Researcher: The target is a TPR_REGION domain-containing protein from Nitrosomonadales: MDSEQFYVSAWFAQGVAFDNVEQYADAVEAYRRALRIKPDYIDAWYNLGVCYSNLKKYGLAVLSYEEAVRLDPDRASAWFNLGVAYYYLDKRDKVREIYQVLRKLDLAMAEEFSKAVFTEFRINPSAHFSSPPDI

The starting design is a 78-residue minibinder: MNTDQLKQFFINLYEDFLKVQKEHPEHGDILLDILEFLKKLFEKVRDNSKSKDKRRKAREVIALIDELISKVKAVMAQ

Here is the predicted structure of the unmutated complex.
């Protein structure tokens, strides 16, 4: 038990170090090794998802973030990044579902998420309305 | 780079080493190897990054790693 925590901390710290120098593939390997020892390590699942997102491996990012929100359903940042990963996968029903989750958890973050993922505000140059559309 | 968070995880690793070092003295050598490797990683950032902010942050991380190396060596010498 005590030696397990040392090795979990060692792999996790190495993952964070690789992440900070943008060596995301090496970070992924380090986080996965930490998770083999401690499968309920919320921060490792979350950081693994971030690494996969930076690698544009959005399917694997979704799986990672889904574990993070399963372990901590109140972690709004994990829901946010899960929703962004689904956005890149063109899973629009999932994006809308996650927006509603974020609205219950953190209204400011839900607004930020909406700006990031609802293309109507970002890429609609043909809109002729004098006011923003409903979201 | 989020150096505050990174530094905290390096400190956590050192503290977890302290919890087990009496029963597992070999972990000191393992931790030193890890810290020396991580130091080299950030030395590359210090020496090669075009970002002045990244070079400064790398120097801060290297300073912490050197401090932790010294602390691990001191514990192992007891």
């Amino acid at each position: 038990m005590d030696s397990e925590q040392f090795y979990v901390s060692a792999w996790f710290a190495q993952g964070v170090a690789f992440d900070n120098v943008e060596q995301y593939a090496d970070a992924v390997e380090a986080y996965r090794r930490a998770l083999r020892i401690k499968p309920d390590y919320i921060d490792a699942w979350y950081n693994l998802g971030v690494c996969y997102s930076n690698l544009k491996k959005y399917g694997l990012a979704v799986l990672s973030y889904e574990e993070a929100v399963r372990l901590d359903p109140d972690r709004a940042s994990a829901w946010f990044n899960l929703g962004v990963a689904y956005y890149y996968l063109d899973k629009r029903d999932k994006v809308r579902e996650i927006y509603q989750v974020l609205r219950k958890l953190d209204l400011a973050m839900a607004e930020e998420f909406s700006k990031a993922v609802f293309t109507e505000f970002r890429i609609n140059p043909s809109a002729h309305f004098s006011s923003p559309p409903d979201i | 780079m989020n150096t505050d968070q990174l530094k905290q995880f390096f400190i956590n690793l050192y503290e977890d080493f302290l919890k087990v070092q009496k029963e597992h003295p070999e972990h000191g050598d393992i931790l030193l190897d890890i810290l020396e490797f991580l130091k080299k990683l950030f030395e590359k950032v210090r020496d090669n990054s075009k970002s002045k902010d990244k070079r400064r942050k790398a120097r801060e991380v290297i300073a912490l790693i050197d401090e932790l190396i010294s602390k691990v060596k001191a514990v192992m010498a007891q």

How does it sit?

Modeller: Its first two helices lie along the target's N-terminal helix. Binder Leu13, Phe17, Ile30 and Leu31 gather around target Phe6, while binder Leu6, Leu41 and Phe42 cover the stretch from target Val16 to Val21. The structures, and each verdict on whether a change helps, harms or maintains binding, are computed rather than measured.

Researcher: What happens with Ile34→Tyr in the binder's second helix?

Modeller: The modelled interface deteriorates sharply. Isoleucine rests against target Gln14; tyrosine hydrogen-bonds to it and to the backbone of target Ala10. Elsewhere, however, hydrogen bonds to target Ser3 and Asn20 disappear, suggesting that the larger ring disturbs how the binder sits. The starting design remains the baseline.

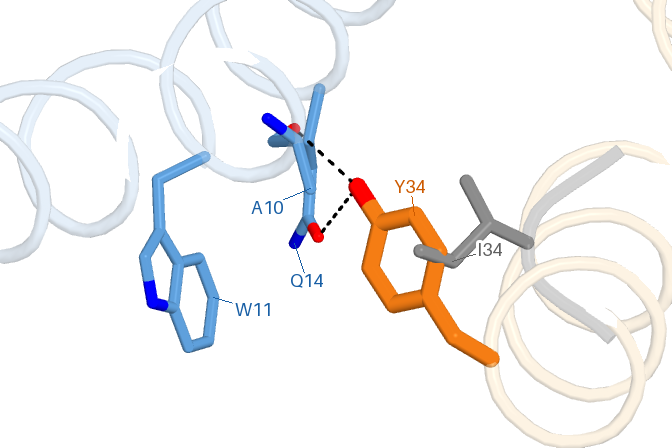
Ile34→Tyr, with the old side chain gray, the new one orange, and target Ala10, Trp11 and Gln14 blue. Dashes in these pictures mark polar contacts in a single prediction; the text goes by what most predictions agree on, which may be fewer bonds.

Researcher: And Leu13→Arg, in the first helix?

Modeller: It is strongly disfavored by the calculation. Leucine fits against target Phe6, Ser9 and Ala10, whereas the arginine candidate cannot be placed reliably. A long, charged side chain probably suits this largely nonpolar patch poorly, and leucine stays.

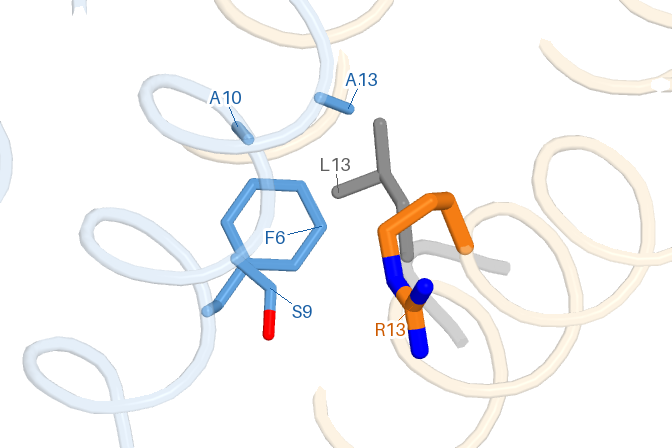
Leu13→Arg beside target Phe6, Ser9, Ala10 and Ala13.

Researcher: What about Phe10→Trp, one turn away?

Modeller: That candidate is far inferior by the score and is dropped. Phenylalanine covers target Ala13 and Ala17; with tryptophan, no dependable binding arrangement emerges. These small alanines may bring the helices too close to accommodate a double ring.

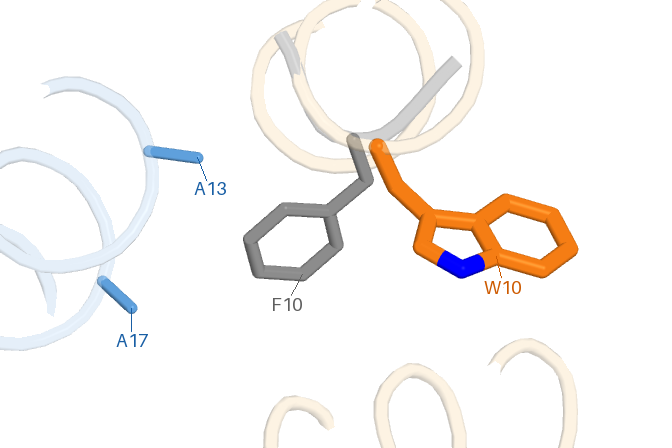
Phe10→Trp beside target Ala13 and Ala17.

Researcher: How does Val45→Phe fare in the second helix?

Modeller: The modelled interaction gets stronger, and Phe45 enters the baseline. Both side chains touch target Val21. The ring may cover that hydrophobic residue more fully, though the unchanged contact partner leaves the reason uncertain.

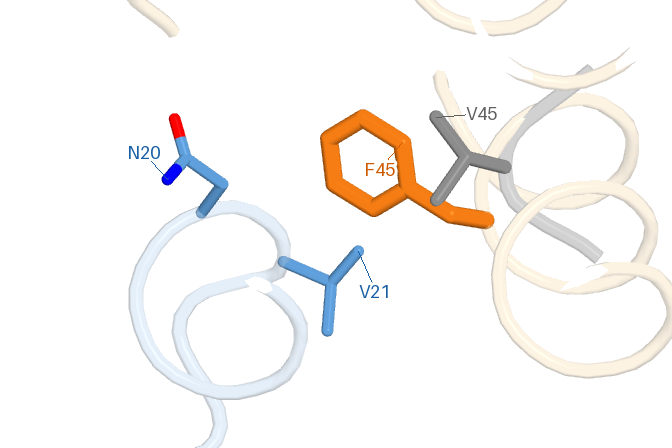
Val45→Phe near target Asn20 and Val21.

Researcher: What comes of Phe10→Leu + His27→Thr?

Modeller: The modelled interface improves, and both changes carry forward. Leu10 only grazes target Ala13, giving up the ring's contact with Ala17. In the second helix, Thr27 keeps target Phe6 but loses histidine's contacts with Ser3 and Tyr7. Binder His24 gains a hydrogen bond to the backbone of target Met1, while binder Asp16 loses its bond to target Gln5. Smaller side chains may let the helices settle better, but neither change can take the credit alone.

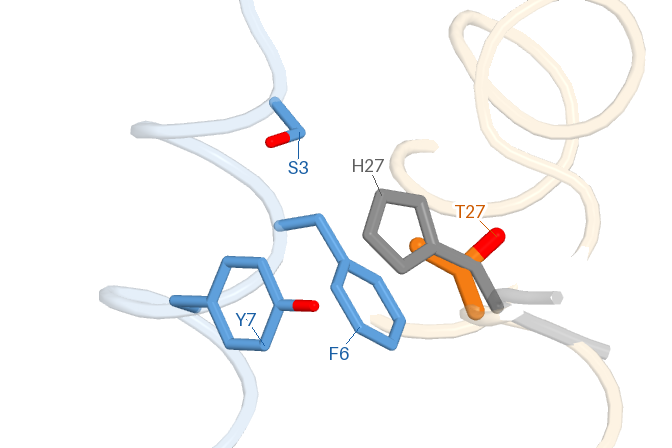
His27→Thr beside target Ser3, Phe6 and Tyr7.

Researcher: And Phe45→Tyr?

Modeller: The score is about level, so phenylalanine stays. Either ring lies against target Val21, and the added hydroxyl finds no steady hydrogen-bond partner on the target.

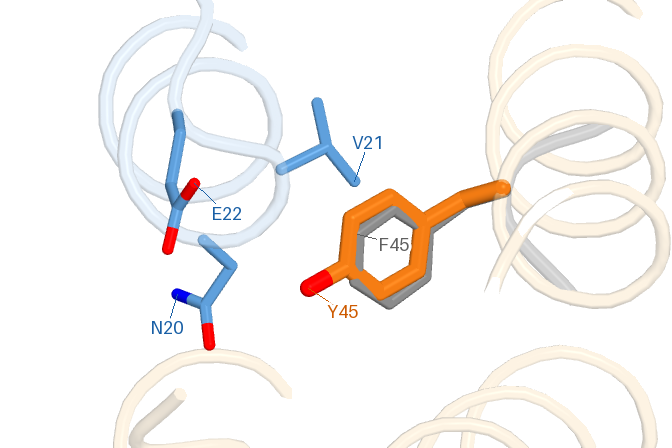
Phe45→Tyr near target Asn20, Val21 and Glu22.

Researcher: What does Asn2→Asp do in the binder's opening loop?

Modeller: It leaves the modelled interaction essentially unchanged and is not kept. Both residues hydrogen-bond to target Asn20 through their backbone, which probably explains why adding a side-chain charge matters little.

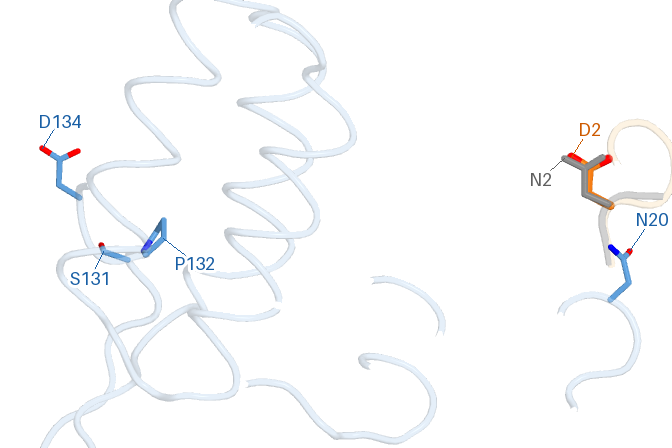
Asn2→Asp with target Asn20, Ser131, Pro132 and Asp134.

Researcher: How about Phe17→Trp in the first helix?

Modeller: The calculation has no real preference, so Phe17 remains. Both rings meet target Phe6. Binder Val20 gains contact with that residue as binder Asp16 loses it, so the extra bulk seems to rearrange the packing without improving it.

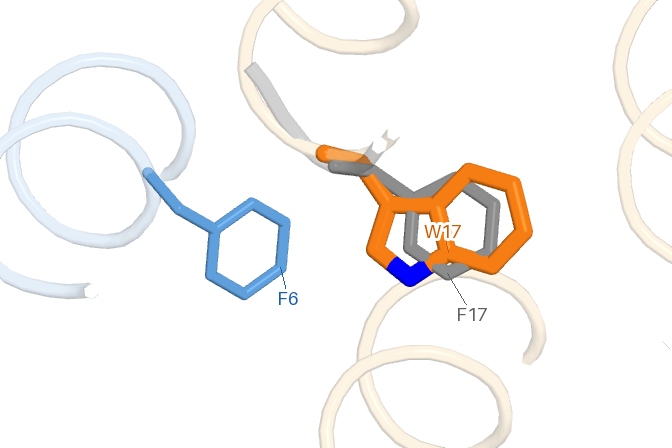
Phe17→Trp beside target Phe6.

Researcher: And Gln5→Lys, early in that helix?

Modeller: It scores much like the baseline and is set aside. Neither side chain touches the target consistently in this design, so the new positive charge has no evident partner.

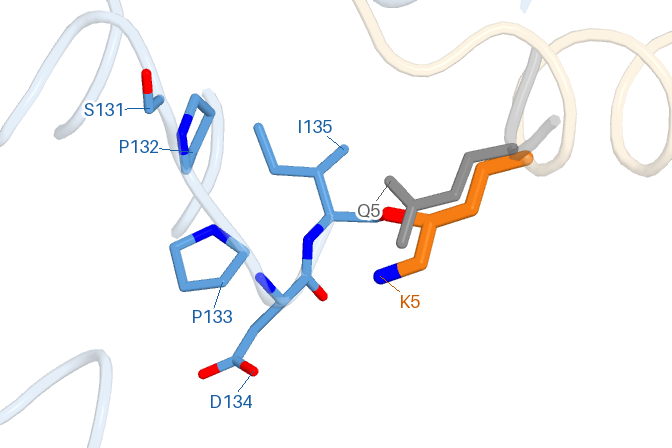
Gln5→Lys with the target's tail, Ser131 through Ile135.

Researcher: What follows from His24→Met + Arg56→Lys?

Modeller: The modelled interface holds steady, and neither change is adopted. In the binder's connecting loop, methionine keeps contact with target Ser3 and reaches Tyr7, but gives up histidine's hydrogen bond to the backbone of target Met1. New packing may offset lost polar contact. Position 56, in the third helix, has no lasting target contact either way.

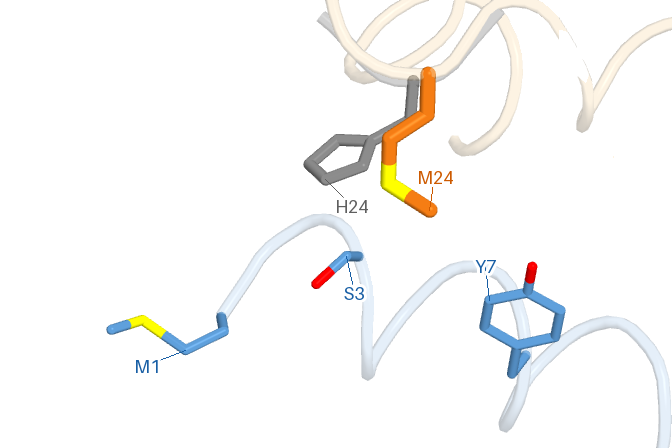
His24→Met near target Met1, Ser3 and Tyr7.

Researcher: What about Phe9→Ala in the first helix?

Modeller: This candidate is superior by the score and becomes the baseline. Phenylalanine lies against target Phe12 and Val16; alanine meets Phe12 and Ala13. Binder Gln5 now reaches target Val16, and binder Leu41 picks up target Ala17. Replacing the ring with a methyl group plausibly lets the surrounding surfaces fit more closely.

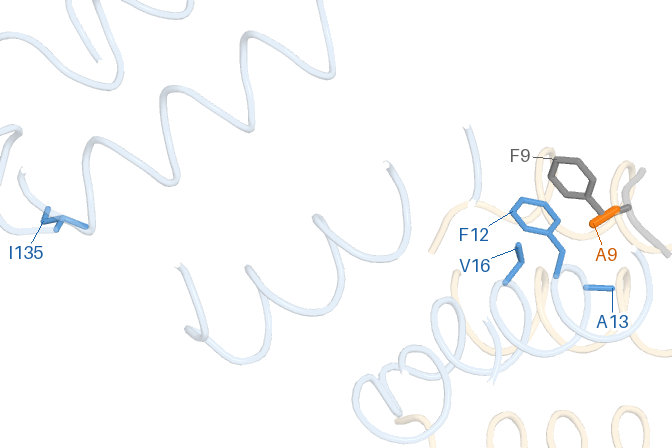
Phe9→Ala with target Phe12, Ala13, Val16 and Ile135.

Researcher: How does Gln5→Lys + His24→Ile compare with that?

Modeller: It is neither favored nor disfavored by the calculation, so the baseline stands. Lysine loses glutamine's contact with target Val16 and sits near target Arg75, another positive charge. Isoleucine still touches target Ser3, but its side chain cannot hydrogen-bond to target Met1. These look like costs, and the contacts do not clearly explain the tie.

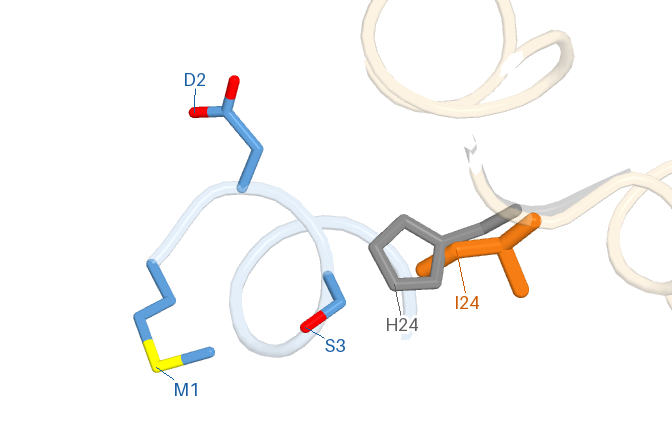
His24→Ile near target Met1, Asp2 and Ser3.

Researcher: And Asp16→Glu + Leu41→Val?

Modeller: The modelled interaction is about as strong as before, and the pair is not retained. In the first helix, the longer glutamate trades a hydrogen bond to target Ser9 for packing against Gln5 and Phe6. In the second, the shorter valine keeps target Val21 but no longer reaches Ala17 or Phe18. The effects could be small or could cancel.

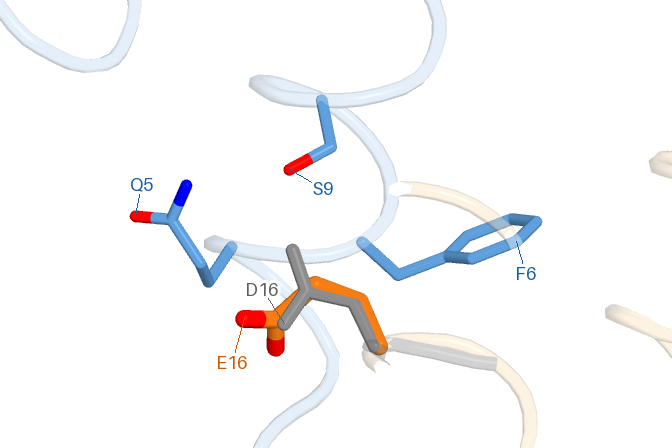
Asp16→Glu beside target Gln5, Phe6 and Ser9.

Researcher: What happens with Glu15→Lys + Glu23→Pro?

Modeller: The score hardly moves, so both glutamates stay. Position 15 makes no regular target contact with either charge. Proline, at the end of the first helix, loses glutamate's hydrogen bond to the backbone of target Met1 and only brushes that residue. A new backbone hydrogen bond from binder Thr3 to target Asn20 may compensate.

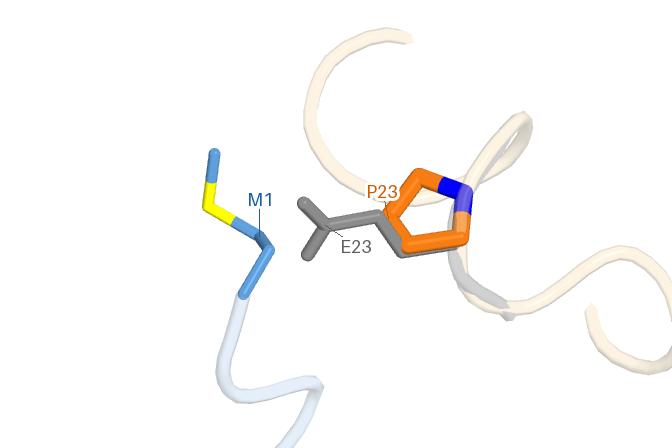
Glu23→Pro beside target Met1.

Researcher: How does Asp16→Gln do?

Modeller: It roughly ties with the baseline in the calculation, and aspartate remains. Like glutamate, glutamine leans against target Gln5 and Phe6 instead of bonding to Ser9. Neither the negative charge nor that hydrogen bond appears essential.

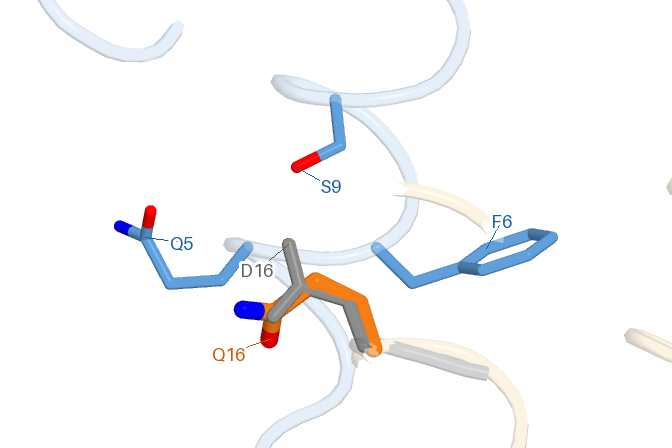
Asp16→Gln beside target Gln5, Phe6 and Ser9.

Researcher: What about Thr27→His + Phe45→Val, restoring the starting residues there?

Modeller: The modelled interface is comparable, and the baseline keeps Thr27 and Phe45. Histidine retains target Phe6, adds Tyr7 and hydrogen-bonds to Ser3, while binder His24 loses its bond to target Met1. Valine still meets target Val21. The changes may offset each other, or the earlier advantage of Phe45 may depend on the rest of the design.

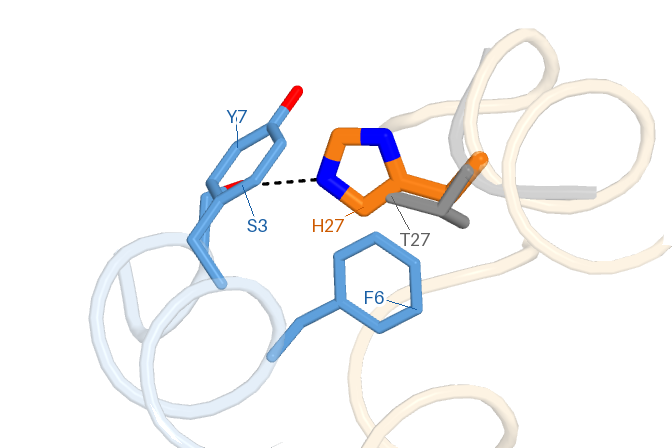
Thr27→His beside target Ser3, Phe6 and Tyr7.

Researcher: And Met1→Tyr + Lys54→Asn?

Modeller: Predicted binding stays about the same, and neither is carried forward. At the binder's tip, tyrosine rests on target Asn20 as methionine does. In the third helix, asparagine gives up lysine's salt bridge to target Glu22, suggesting that this charge pair is dispensable, at least alongside Tyr1.

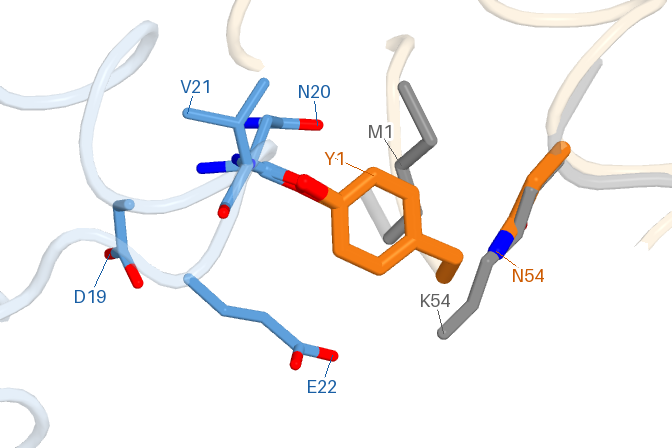
Met1→Tyr + Lys54→Asn with target Asp19, Asn20, Val21 and Glu22.

Researcher: Which design ranks highest overall?

Modeller: The one carrying Phe9→Ala + Phe10→Leu + His27→Thr + Val45→Phe. It is far superior to the start by the score, and its interface is predicted with confidence. Its sequence is: MNTDQLKQALINLYEDFLKVQKEHPETGDILLDILEFLKKLFEKFRDNSKSKDKRRKAREVIALIDELISKVKAVMAQ

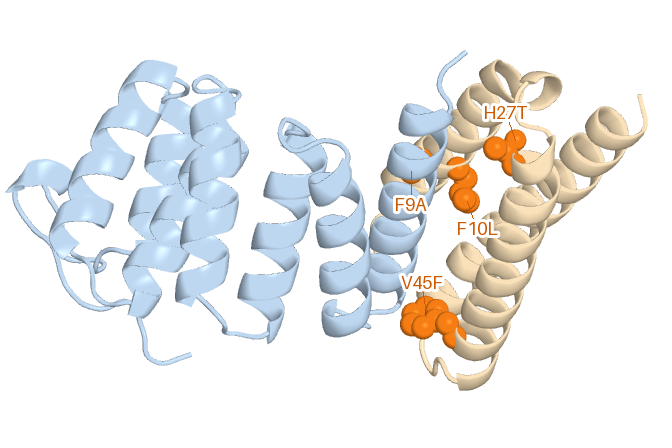
The final complex, with the target pale blue, the binder pale orange, and side chains that differ from the start as orange spheres.

Researcher: What does this target want from a binder?

Modeller: The predictions favor a close, mostly hydrophobic fit along its first helix. Binder Leu13, Phe17, Val20, Ile30 and Leu31 surround target Phe6, while binder Leu6, Phe37, Leu38, Leu41, Phe42 and Phe45 cover the patch formed by target Val16, Ala17, Phe18 and Val21. Many of these binder positions are never varied, so their importance is inferred from contacts.

On the binder, the calculation prefers small alanine to phenylalanine at position 9, and favors leucine at 10 together with threonine at 27, though threonine's own contribution is unresolved. An aromatic ring suits position 45, with a benefit that may depend on context. Positions 2, 16, 23, 24 and 54 make polar contacts but tolerate the alternatives tried.

The predictions argue against arginine at 13, tryptophan at 10 and tyrosine at 34. These positions face the alanine-rich middle of the target helix, where medium-sized aliphatic side chains are favored, even over a larger ring that offers new hydrogen bonds.